# Fitting a minibinder to a tetratricopeptide repeat protein

The site on this tetratricopeptide repeat protein from Photobacterium mixes aromatic and aliphatic side chains with charged ones. A binder has to cover the greasy surfaces without stripping water from charges that it cannot pair. Here an 87-residue helical minibinder takes on that problem. All structures and changes in binding are computed, and none is measured.

Target sequence: MKRLILSSLIILTSCSAENTFLQTNSNIDTNKQNLISSQNKDQQQFPLTTAILAIEDKKTSVNQRKLYLDKIISYARDDPDAMFYLAALYEEGKLIPLSEDKARSLYKQAAEKDHLLSRYYYALMLIDGRGGDIDYKEAESHLIINHENQHIPSSYSLGYIYFRQQQHLKVIELLKNNKNNNEYSNHLLAISYLELNRNISQAINLLQQSAEKGHQYSHLLLGDIYHHGLYDIPIDTKKKFYAFKNCSRE

Starting binder: MTDEEKDRKLILKMLKDIMDAVEKSDKVLEEFKKFLKKKYNEVKDNAKGSKKKFKKALAYLAQGLYIKGLPELRAKVDMAYFKASLL

In silico complex, binder last:
Amino acid sequence: MKRLILSSLIILTSCSAENTFLQTNSNIDTNKQNLISSQNKDQQQFPLTTAILAIEDKKTSVNQRKLYLDKIISYARDDPDAMFYLAALYEEGKLIPLSEDKARSLYKQAAEKDHLLSRYYYALMLIDGRGGDIDYKEAESHLIINHENQHIPSSYSLGYIYFRQQQHLKVIELLKNNKNNNEYSNHLLAISYLELNRNISQAINLLQQSAEKGHQYSHLLLGDIYHHGLYDIPIDTKKKFYAFKNCSRE
Amino acid sequence: MTDEEKDRKLILKMLKDIMDAVEKSDKVLEEFKKFLKKKYNEVKDNAKGSKKKFKKALAYLAQGLYIKGLPELRAKVDMAYFKASLL
């Protein structure tokens, strides 16, 4: 659980973006204002998609990057793609200073406009209590929509909410027939079967599948099962050593 | 080079960085690395084709990357998928 959530956050790293000349003050001279407006109009004759796609390109000059950022900020009042991207910038804290509360607010606004990735990242922030309070109930509502649209990470996060609340029957109902489970979802499903003492052979199979895709905790649990003969599974020294060997590589 | 060709090239560079990280990972099984490489090659094969085919190939690669669940790569995959959706 913690690993999946942390991995979603880890990609947003550095905060080296410099805010050199924010809007200052004072009255702008009418002649300078007219000249600046004309030059800005020419330099700002580009679509939002250009700003988003090019702002992080190494070839983009500092001045061009500022124009791209200004366009993104302006559009983020109403455009859910701009809201999503600006929220990601605030969560990363690289081009602009990190602000989880602004990121969460923008993800929420975009999610309310049916932006799929924003529903997902907003739900993660609700689950983690980032930029605001924890709210599993609101996270669930957004994740259900994404799950129905076959968004694999949302299906896992929804299962995680149910699992954290010890609602193992809901985990099973959500994931047992899901079209594309990842290894984390298979692990949740397997654990939920084990917690209810149901479908033990299926649970072992799911743990094996998850472990073979690299899920380290599934290796640990399989080793534990074979070491102690849990769930009426016979003790198996070879399978125990195999499972623990692959777990300890980490 | 057209603006769209530049945009696709930037997206392909993002995907290449993701695939390089997958190849270096000891947490991804070799059979799954081969599967993901096949999907990545399909994206490259459609780089000069229709916008619809390019986006569809990229969506299949993203789905495969979601199934593997490399946590450190998720936001990069999401950003590449998002940027492709703007084409």

Each candidate is made from, and compared with, the best design so far, called the reference.

## Helix 4 and its surroundings

The first candidate changes lysine 76 to isoleucine and aspartate 78 to glutamate, both in binder helix 4. Lys76 has no steady partner, while Asp78 rests against target Leu117 and Tyr121 and hydrogen-bonds to the latter. The prediction flags this pair as probably far looser than the reference. No reliable pose emerges. Glutamate's extra methylene may misplace the hydrogen bond, though either edit could be responsible.

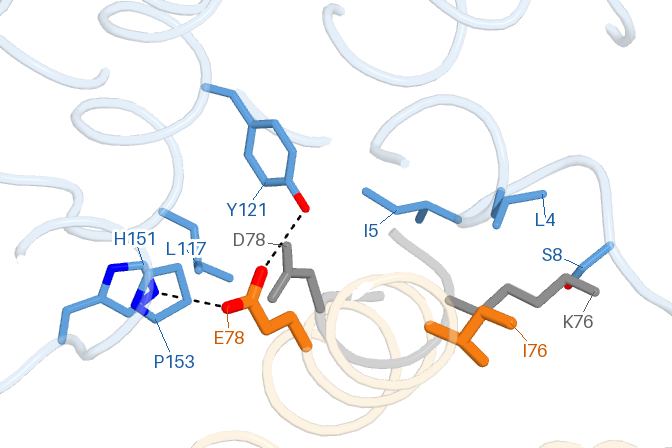
Aspartate 78 to glutamate and lysine 76 to isoleucine, with old side chains gray, new ones orange and target residues, including Leu117 and Tyr121, blue. Each close-up shows one of several predicted models, with close polar atoms joined by dashes; the discussion ignores those that don't recur across predictions.

Also in helix 4, proline 71 to leucine accompanies phenylalanine 82 to glycine. Pro71 grazes target Leu4 and Tyr184, whereas Phe82 nestles among target Ile52, Asp81, Phe84, Tyr85 and His115. Predicted binding after these edits is far worse than the reference's. The binder cannot be placed with confidence, plausibly because glycine empties that pocket and favors helices poorly.

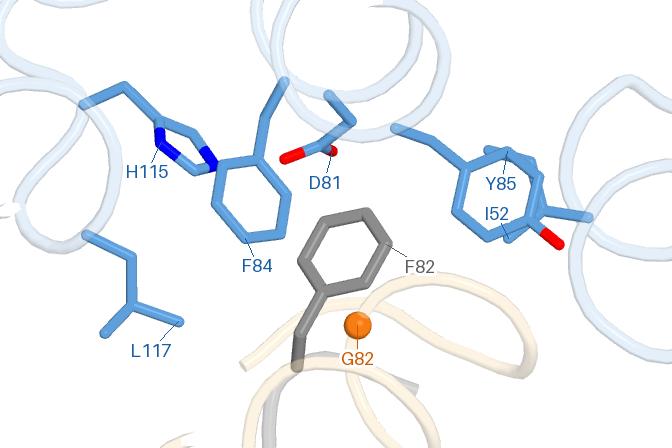
Phenylalanine 82 to glycine, laid onto the reference pose among target Ile52, Phe84 and Tyr85.

Phenylalanine 82 to glutamine alters the same pocket, alongside lysine 68 to phenylalanine in helix 3, where the lysine skims target Glu183 and Lys213. Swap these in and the binder is expected to end up much weaker. Its position is uncertain. Glutamine has some bulk, but a polar amide is probably a poor substitute for the ring.

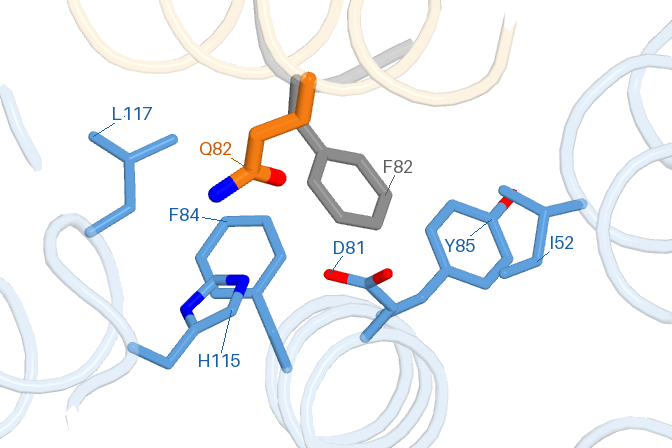
Phenylalanine 82 to glutamine, overlaid on the reference pose with target Phe84, Tyr85 and His115.

Next come glutamine 63 to tyrosine in helix 3 and glutamate 72 to methionine in helix 4. Gln63 lightly touches target Ile152 and Asn180, and Glu72 brushes target Ser7. The pair is predicted to bind far more loosely than the reference. No dependable pose results, and such faint original contacts do not explain the loss.

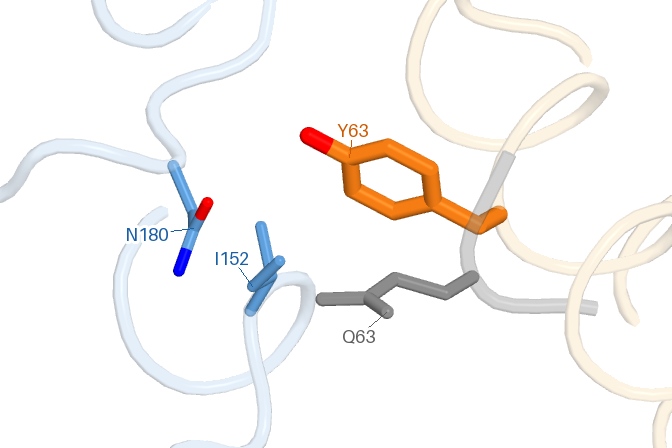
Glutamine 63 to tyrosine beside target Ile152 and Asn180.

Arginine 74 to leucine in helix 4 is paired with leucine 87 to alanine at the binder's tail. Arg74 grazes target Leu4, Ser8 and Tyr121, and Leu87 just reaches target Leu53. Computed binding is worse than the reference's. In a shifted pose, binder Leu74 meets target Pro153, binder Tyr66 gains target Tyr156, and binder Ala75 gains target Tyr121, while Ala87 still skims Leu53. Added contacts alone evidently do not make a better design.

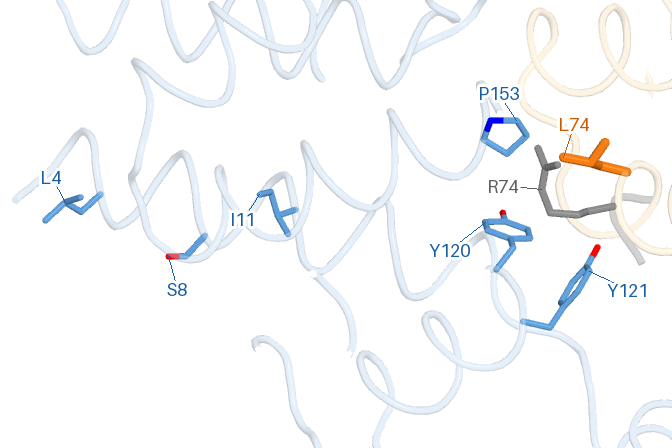
Arginine 74 to leucine near target Tyr120, Tyr121 and Pro153.

## The far end of helix 4

Lysine 76 to leucine comes with leucine 86 to tyrosine. Lys76 lacks a lasting contact, but Leu86 lies against target Thr49, Ile52 and Asp81. With these swaps, the modelled binder ends up much weaker. It has no trustworthy pose, perhaps because tyrosine is too large for the space that leucine fills.

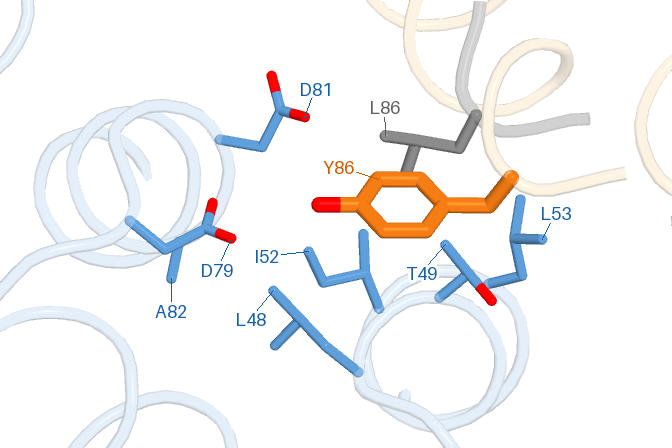
Leucine 86 to tyrosine, laid onto the reference pose by target Thr49, Ile52 and Asp81.

Another candidate combines glutamate 72 to threonine with lysine 83 to valine. Glu72 only brushes target Ser7, while Lys83 leans on target Leu53 and forms a salt bridge with target Glu56. The prediction marks it as probably far looser. Its placement is unresolved, but valine cannot pair with a carboxylate, which is one likely cost.

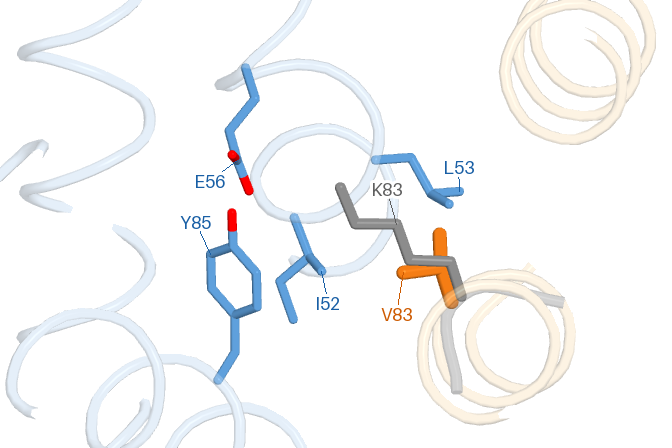
Lysine 83 to valine, overlaid on the reference pose near target Leu53 and Glu56.

Leucine 73 to glutamine, at a position with no steady target contact, joins leucine 86 to valine, by target Thr49, Ile52 and Asp81. Binding after these edits is computed to be far worse, with no reliable pose. Valine is shorter and less comfortable in a helix, and losing Leu73 might also disturb the binder's own fold.

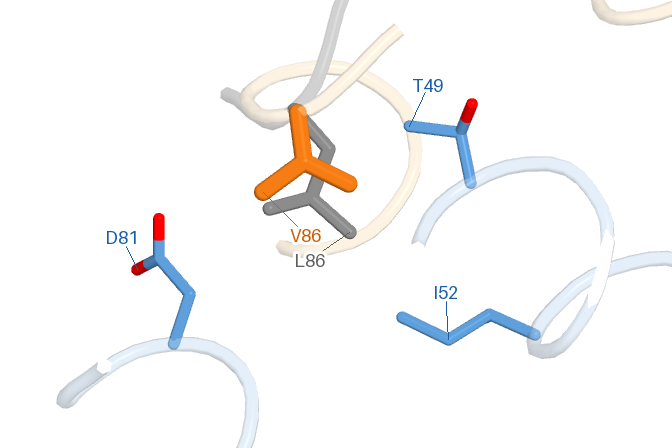
Leucine 86 to valine with target Thr49, Ile52 and Asp81.

Three edits arrive together: leucine 29 to arginine, lysine 68 to arginine and phenylalanine 82 to tyrosine. Leu29, in a loop, touches target Glu212, Lys68 skims target Glu183 and Lys213, and Phe82 fills its pocket. Swap them in and the predicted result is a much weaker binder. No pose is convincing. The pocket may not accommodate a hydroxyl, although the arginines cloud that inference.

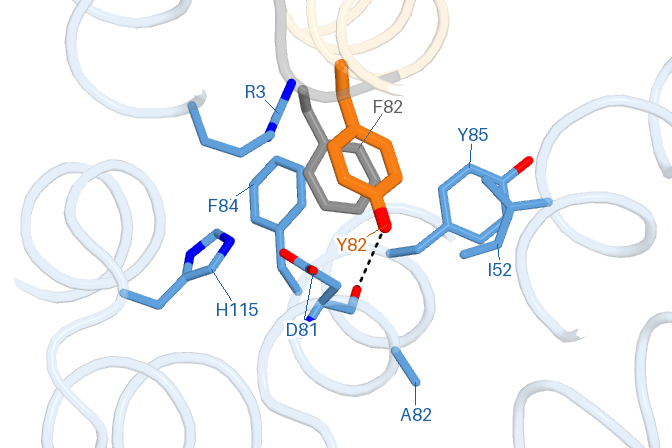
Phenylalanine 82 to tyrosine among target Asp81, Phe84, Tyr85 and His115.

## Helix 1 and the neighboring contacts

Leucine 10 to phenylalanine, in helix 1, comes with lysine 68 to tyrosine and leucine 86 to alanine. Leu10 rests on target Asp57, Lys68 lies at the rim, and Leu86 covers target Thr49, Ile52 and Asp81. This set is flagged in the prediction as far looser. The binder has no dependable placement, and alanine may leave too much of Leu86's patch uncovered.

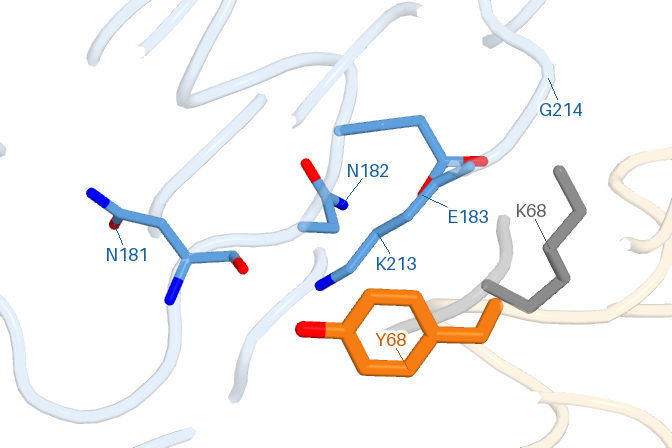
Lysine 68 to tyrosine, laid onto the reference pose near target Glu183 and Lys213.

The next edits are aspartate 7 to leucine in helix 1, with alanine 75 to arginine and tyrosine 81 to leucine in helix 4. Asp7 lies against target Leu53, Ala75 grazes target Ser8 and Tyr121, and Tyr81 has no steady partner. Predicted binding is far better, and this candidate replaces the starting design as the reference.

Leu7 now covers target Thr49 and Leu53. Arg75 forms a salt bridge with target Glu91 and a hydrogen bond to the backbone of target Ala88, while Leu81 merely brushes target Thr24. As the pose shifts, binder Asp3 and Lys6 reach target Leu53, and Asp3 hydrogen-bonds to target Thr50. Some packing is lost, including that of binder Leu10 on target Asp57. A better hydrophobic match and a new charge pair probably help, but neither is tested alone.

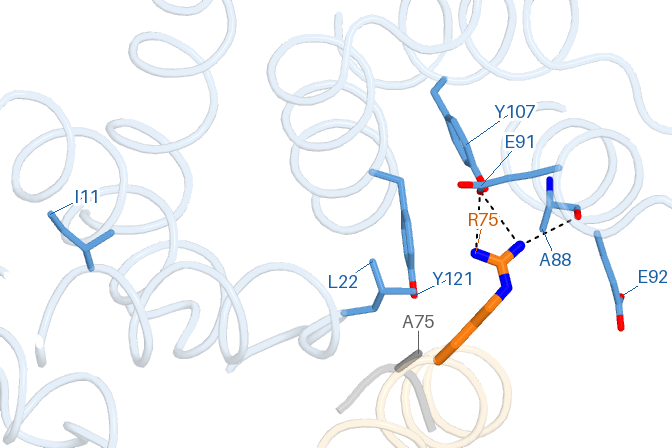
Alanine 75 to arginine with target Ala88, Glu91 and Tyr121.

On this new reference, leucine 7 to methionine is paired with proline 71 to isoleucine. Leu7 sits on target Thr49 and Leu53, and Pro71 now rests on target Thr20 and Phe21. Make these swaps and the modelled binder ends up weaker. Met7 adds target Ile52, but Ile71 has no steady contact, and the shifted pose takes binder Met79 off target Phe84 and Ala88. Those losses may outweigh methionine's longer reach.

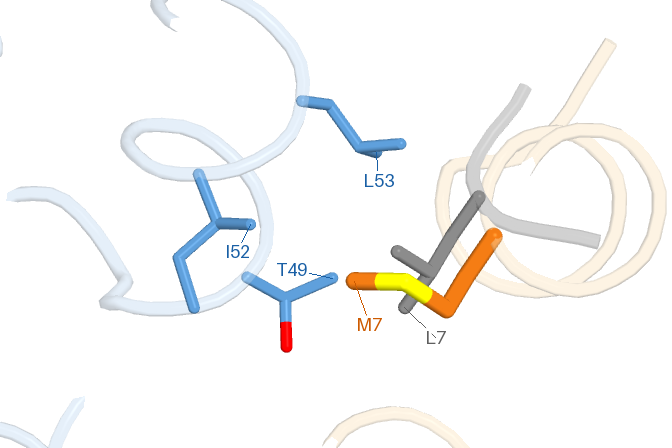
Leucine 7 to methionine beside target Thr49, Ile52 and Leu53.

## The central helix and the interface rim

Alanine 59 to threonine, in helix 3, accompanies leucine 86 to serine. Ala59 has no steady target contact, and Leu86 now leans on target Asp81. The computed verdict is far looser binding than the reference's. Thr59 finds no partner, Ser86 only grazes target Thr49, and binder Pro71 loses target Thr20. A small polar side chain probably cannot replace leucine's packing.

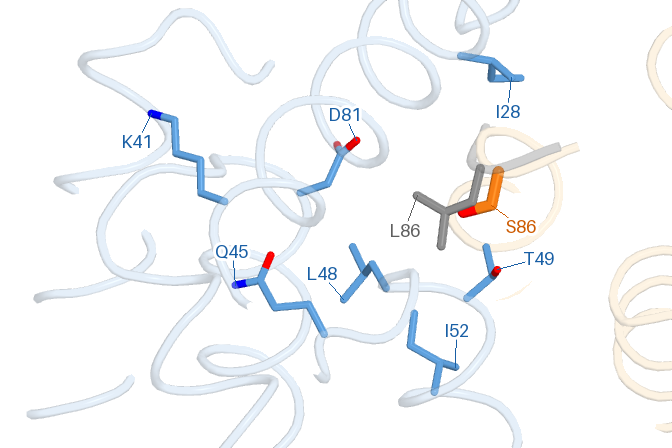
Leucine 86 to serine near target Thr49, Ile52 and Asp81.

Aspartate 26 to glutamate, in a loop, joins arginine 75 to leucine and leucine 81 to threonine. Asp26 has no steady partner, Arg75 engages target Glu91 and Ala88, and Leu81 brushes target Thr24. Binding after these edits is predicted to be far worse. The pose moves, Glu26 skims target Arg249 and Glu250, and Thr81 makes no lasting contact. Leu75 lies against target Glu92 and Tyr121, hydrogen-bonding to the latter through its backbone. That apparently fails to replace the salt bridge, though binder Leu86 also loses target Asp81.

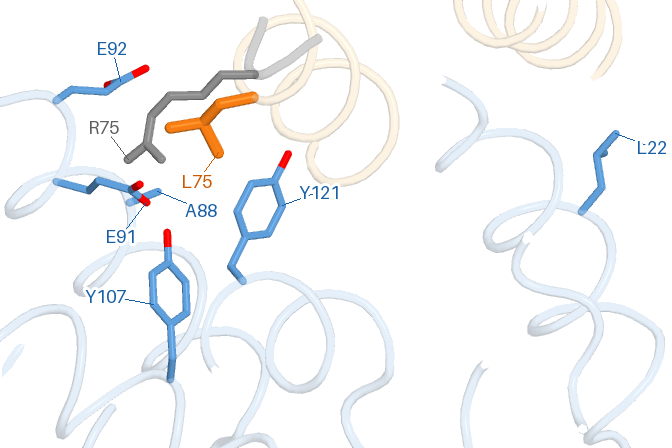
Arginine 75 to leucine with target Glu91, Glu92 and Tyr121.

Another candidate changes lysine 27 to alanine, tyrosine 66 to phenylalanine and lysine 83 to leucine. Loop residue Lys27 has no steady contact, Tyr66 in helix 3 now rests on target Gln23 and Thr24, and Lys83 pairs with target Glu56. Swap these in and the binder is expected to be weaker. The pose shifts and all three new residues touch the target only lightly. The lost salt bridge may contribute, as may repulsion where binder Lys13 now approaches target Lys58.

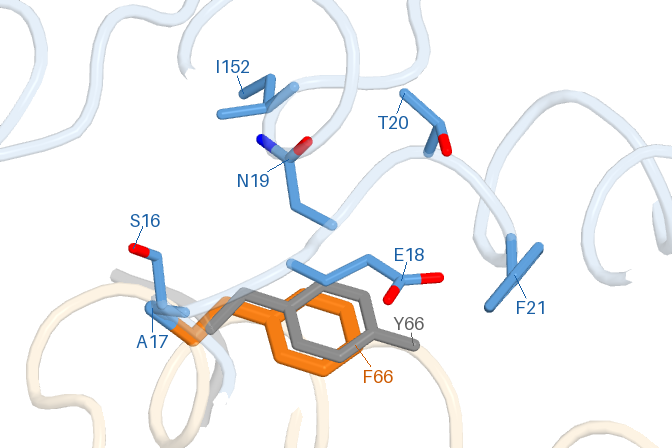
Tyrosine 66 to phenylalanine with target Ser16, Ala17 and Ile152.

Phenylalanine 32 to aspartate, in helix 2, comes with alanine 59 to histidine. Phe32 lies against target Lys213, while Ala59 lacks a partner. The prediction flags this pair as probably tighter, and it becomes the reference. Asp32 forms a salt bridge with Lys213, and His59 makes no steady contact. In the shifted pose, binder Gln63 and Tyr66 settle on target Ile152 and binder Arg74 on target Tyr156, while binder Pro71 leaves target Thr20. Charge pairing is the likelier explanation, but an indirect effect of the histidine remains possible.

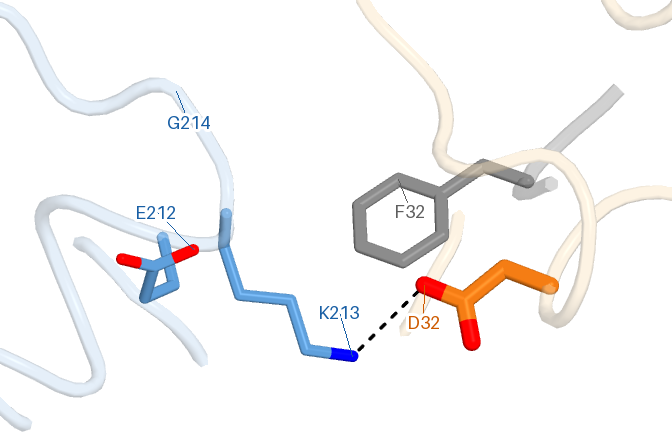
Phenylalanine 32 to aspartate beside target Glu212, Lys213 and Gly214.

Back in helix 4, leucine 81 to glutamine joins phenylalanine 82 to leucine. Leu81 now has no steady contact, and Phe82 sits among target Ile52, Asp81, Phe84 and Tyr85. Modelled binding is worse than the reference's. Gln81 finds no partner, and Leu82 keeps the pocket contacts except Ile52. Elsewhere, binder Arg74 trades target Tyr156 for Tyr120 and Pro153. Leucine probably fills the pocket less completely than the ring does.

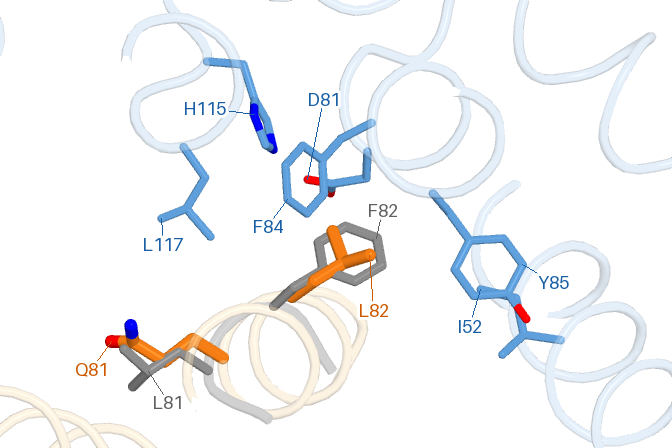
Phenylalanine 82 to leucine and leucine 81 to glutamine, with target Ile52, Phe84 and Tyr85.

## The whole interface

The best design, predicted to bind far better than the start, carries aspartate 7 to leucine, phenylalanine 32 to aspartate, alanine 59 to histidine, alanine 75 to arginine and tyrosine 81 to leucine.

Final binder: MTDEEKLRKLILKMLKDIMDAVEKSDKVLEEDKKFLKKKYNEVKDNAKGSKKKFKKALHYLAQGLYIKGLPELRRKVDMALFKASLL

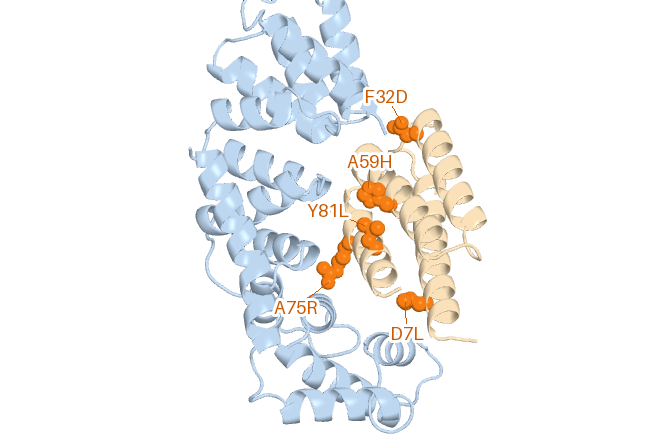
The final complex, with the target pale blue, the binder pale orange and side chains that differ from the start as orange spheres.

The predictions favor an interface carried by binder helix 4. It offers phenylalanine at 82 for the pocket by target Phe84 and Tyr85, methionine at 79 alongside it, leucine at 86, and aspartate at 78 to hydrogen-bond with target Tyr121. On the flanks, they favor leucine at binder position 7 against target Leu53, with binder Tyr66 and Ile67 covering target Ile152.

They also favor complementary charges: binder Arg75 for target Glu91, binder Lys83 for target Glu56, and binder Asp32 for target Lys213. They disfavor shrinking Phe82 or making it polar, resizing Leu86, and trading Arg75 or Lys83 for hydrophobic residues. Because every candidate combines edits, each of these single-position preferences remains an inference.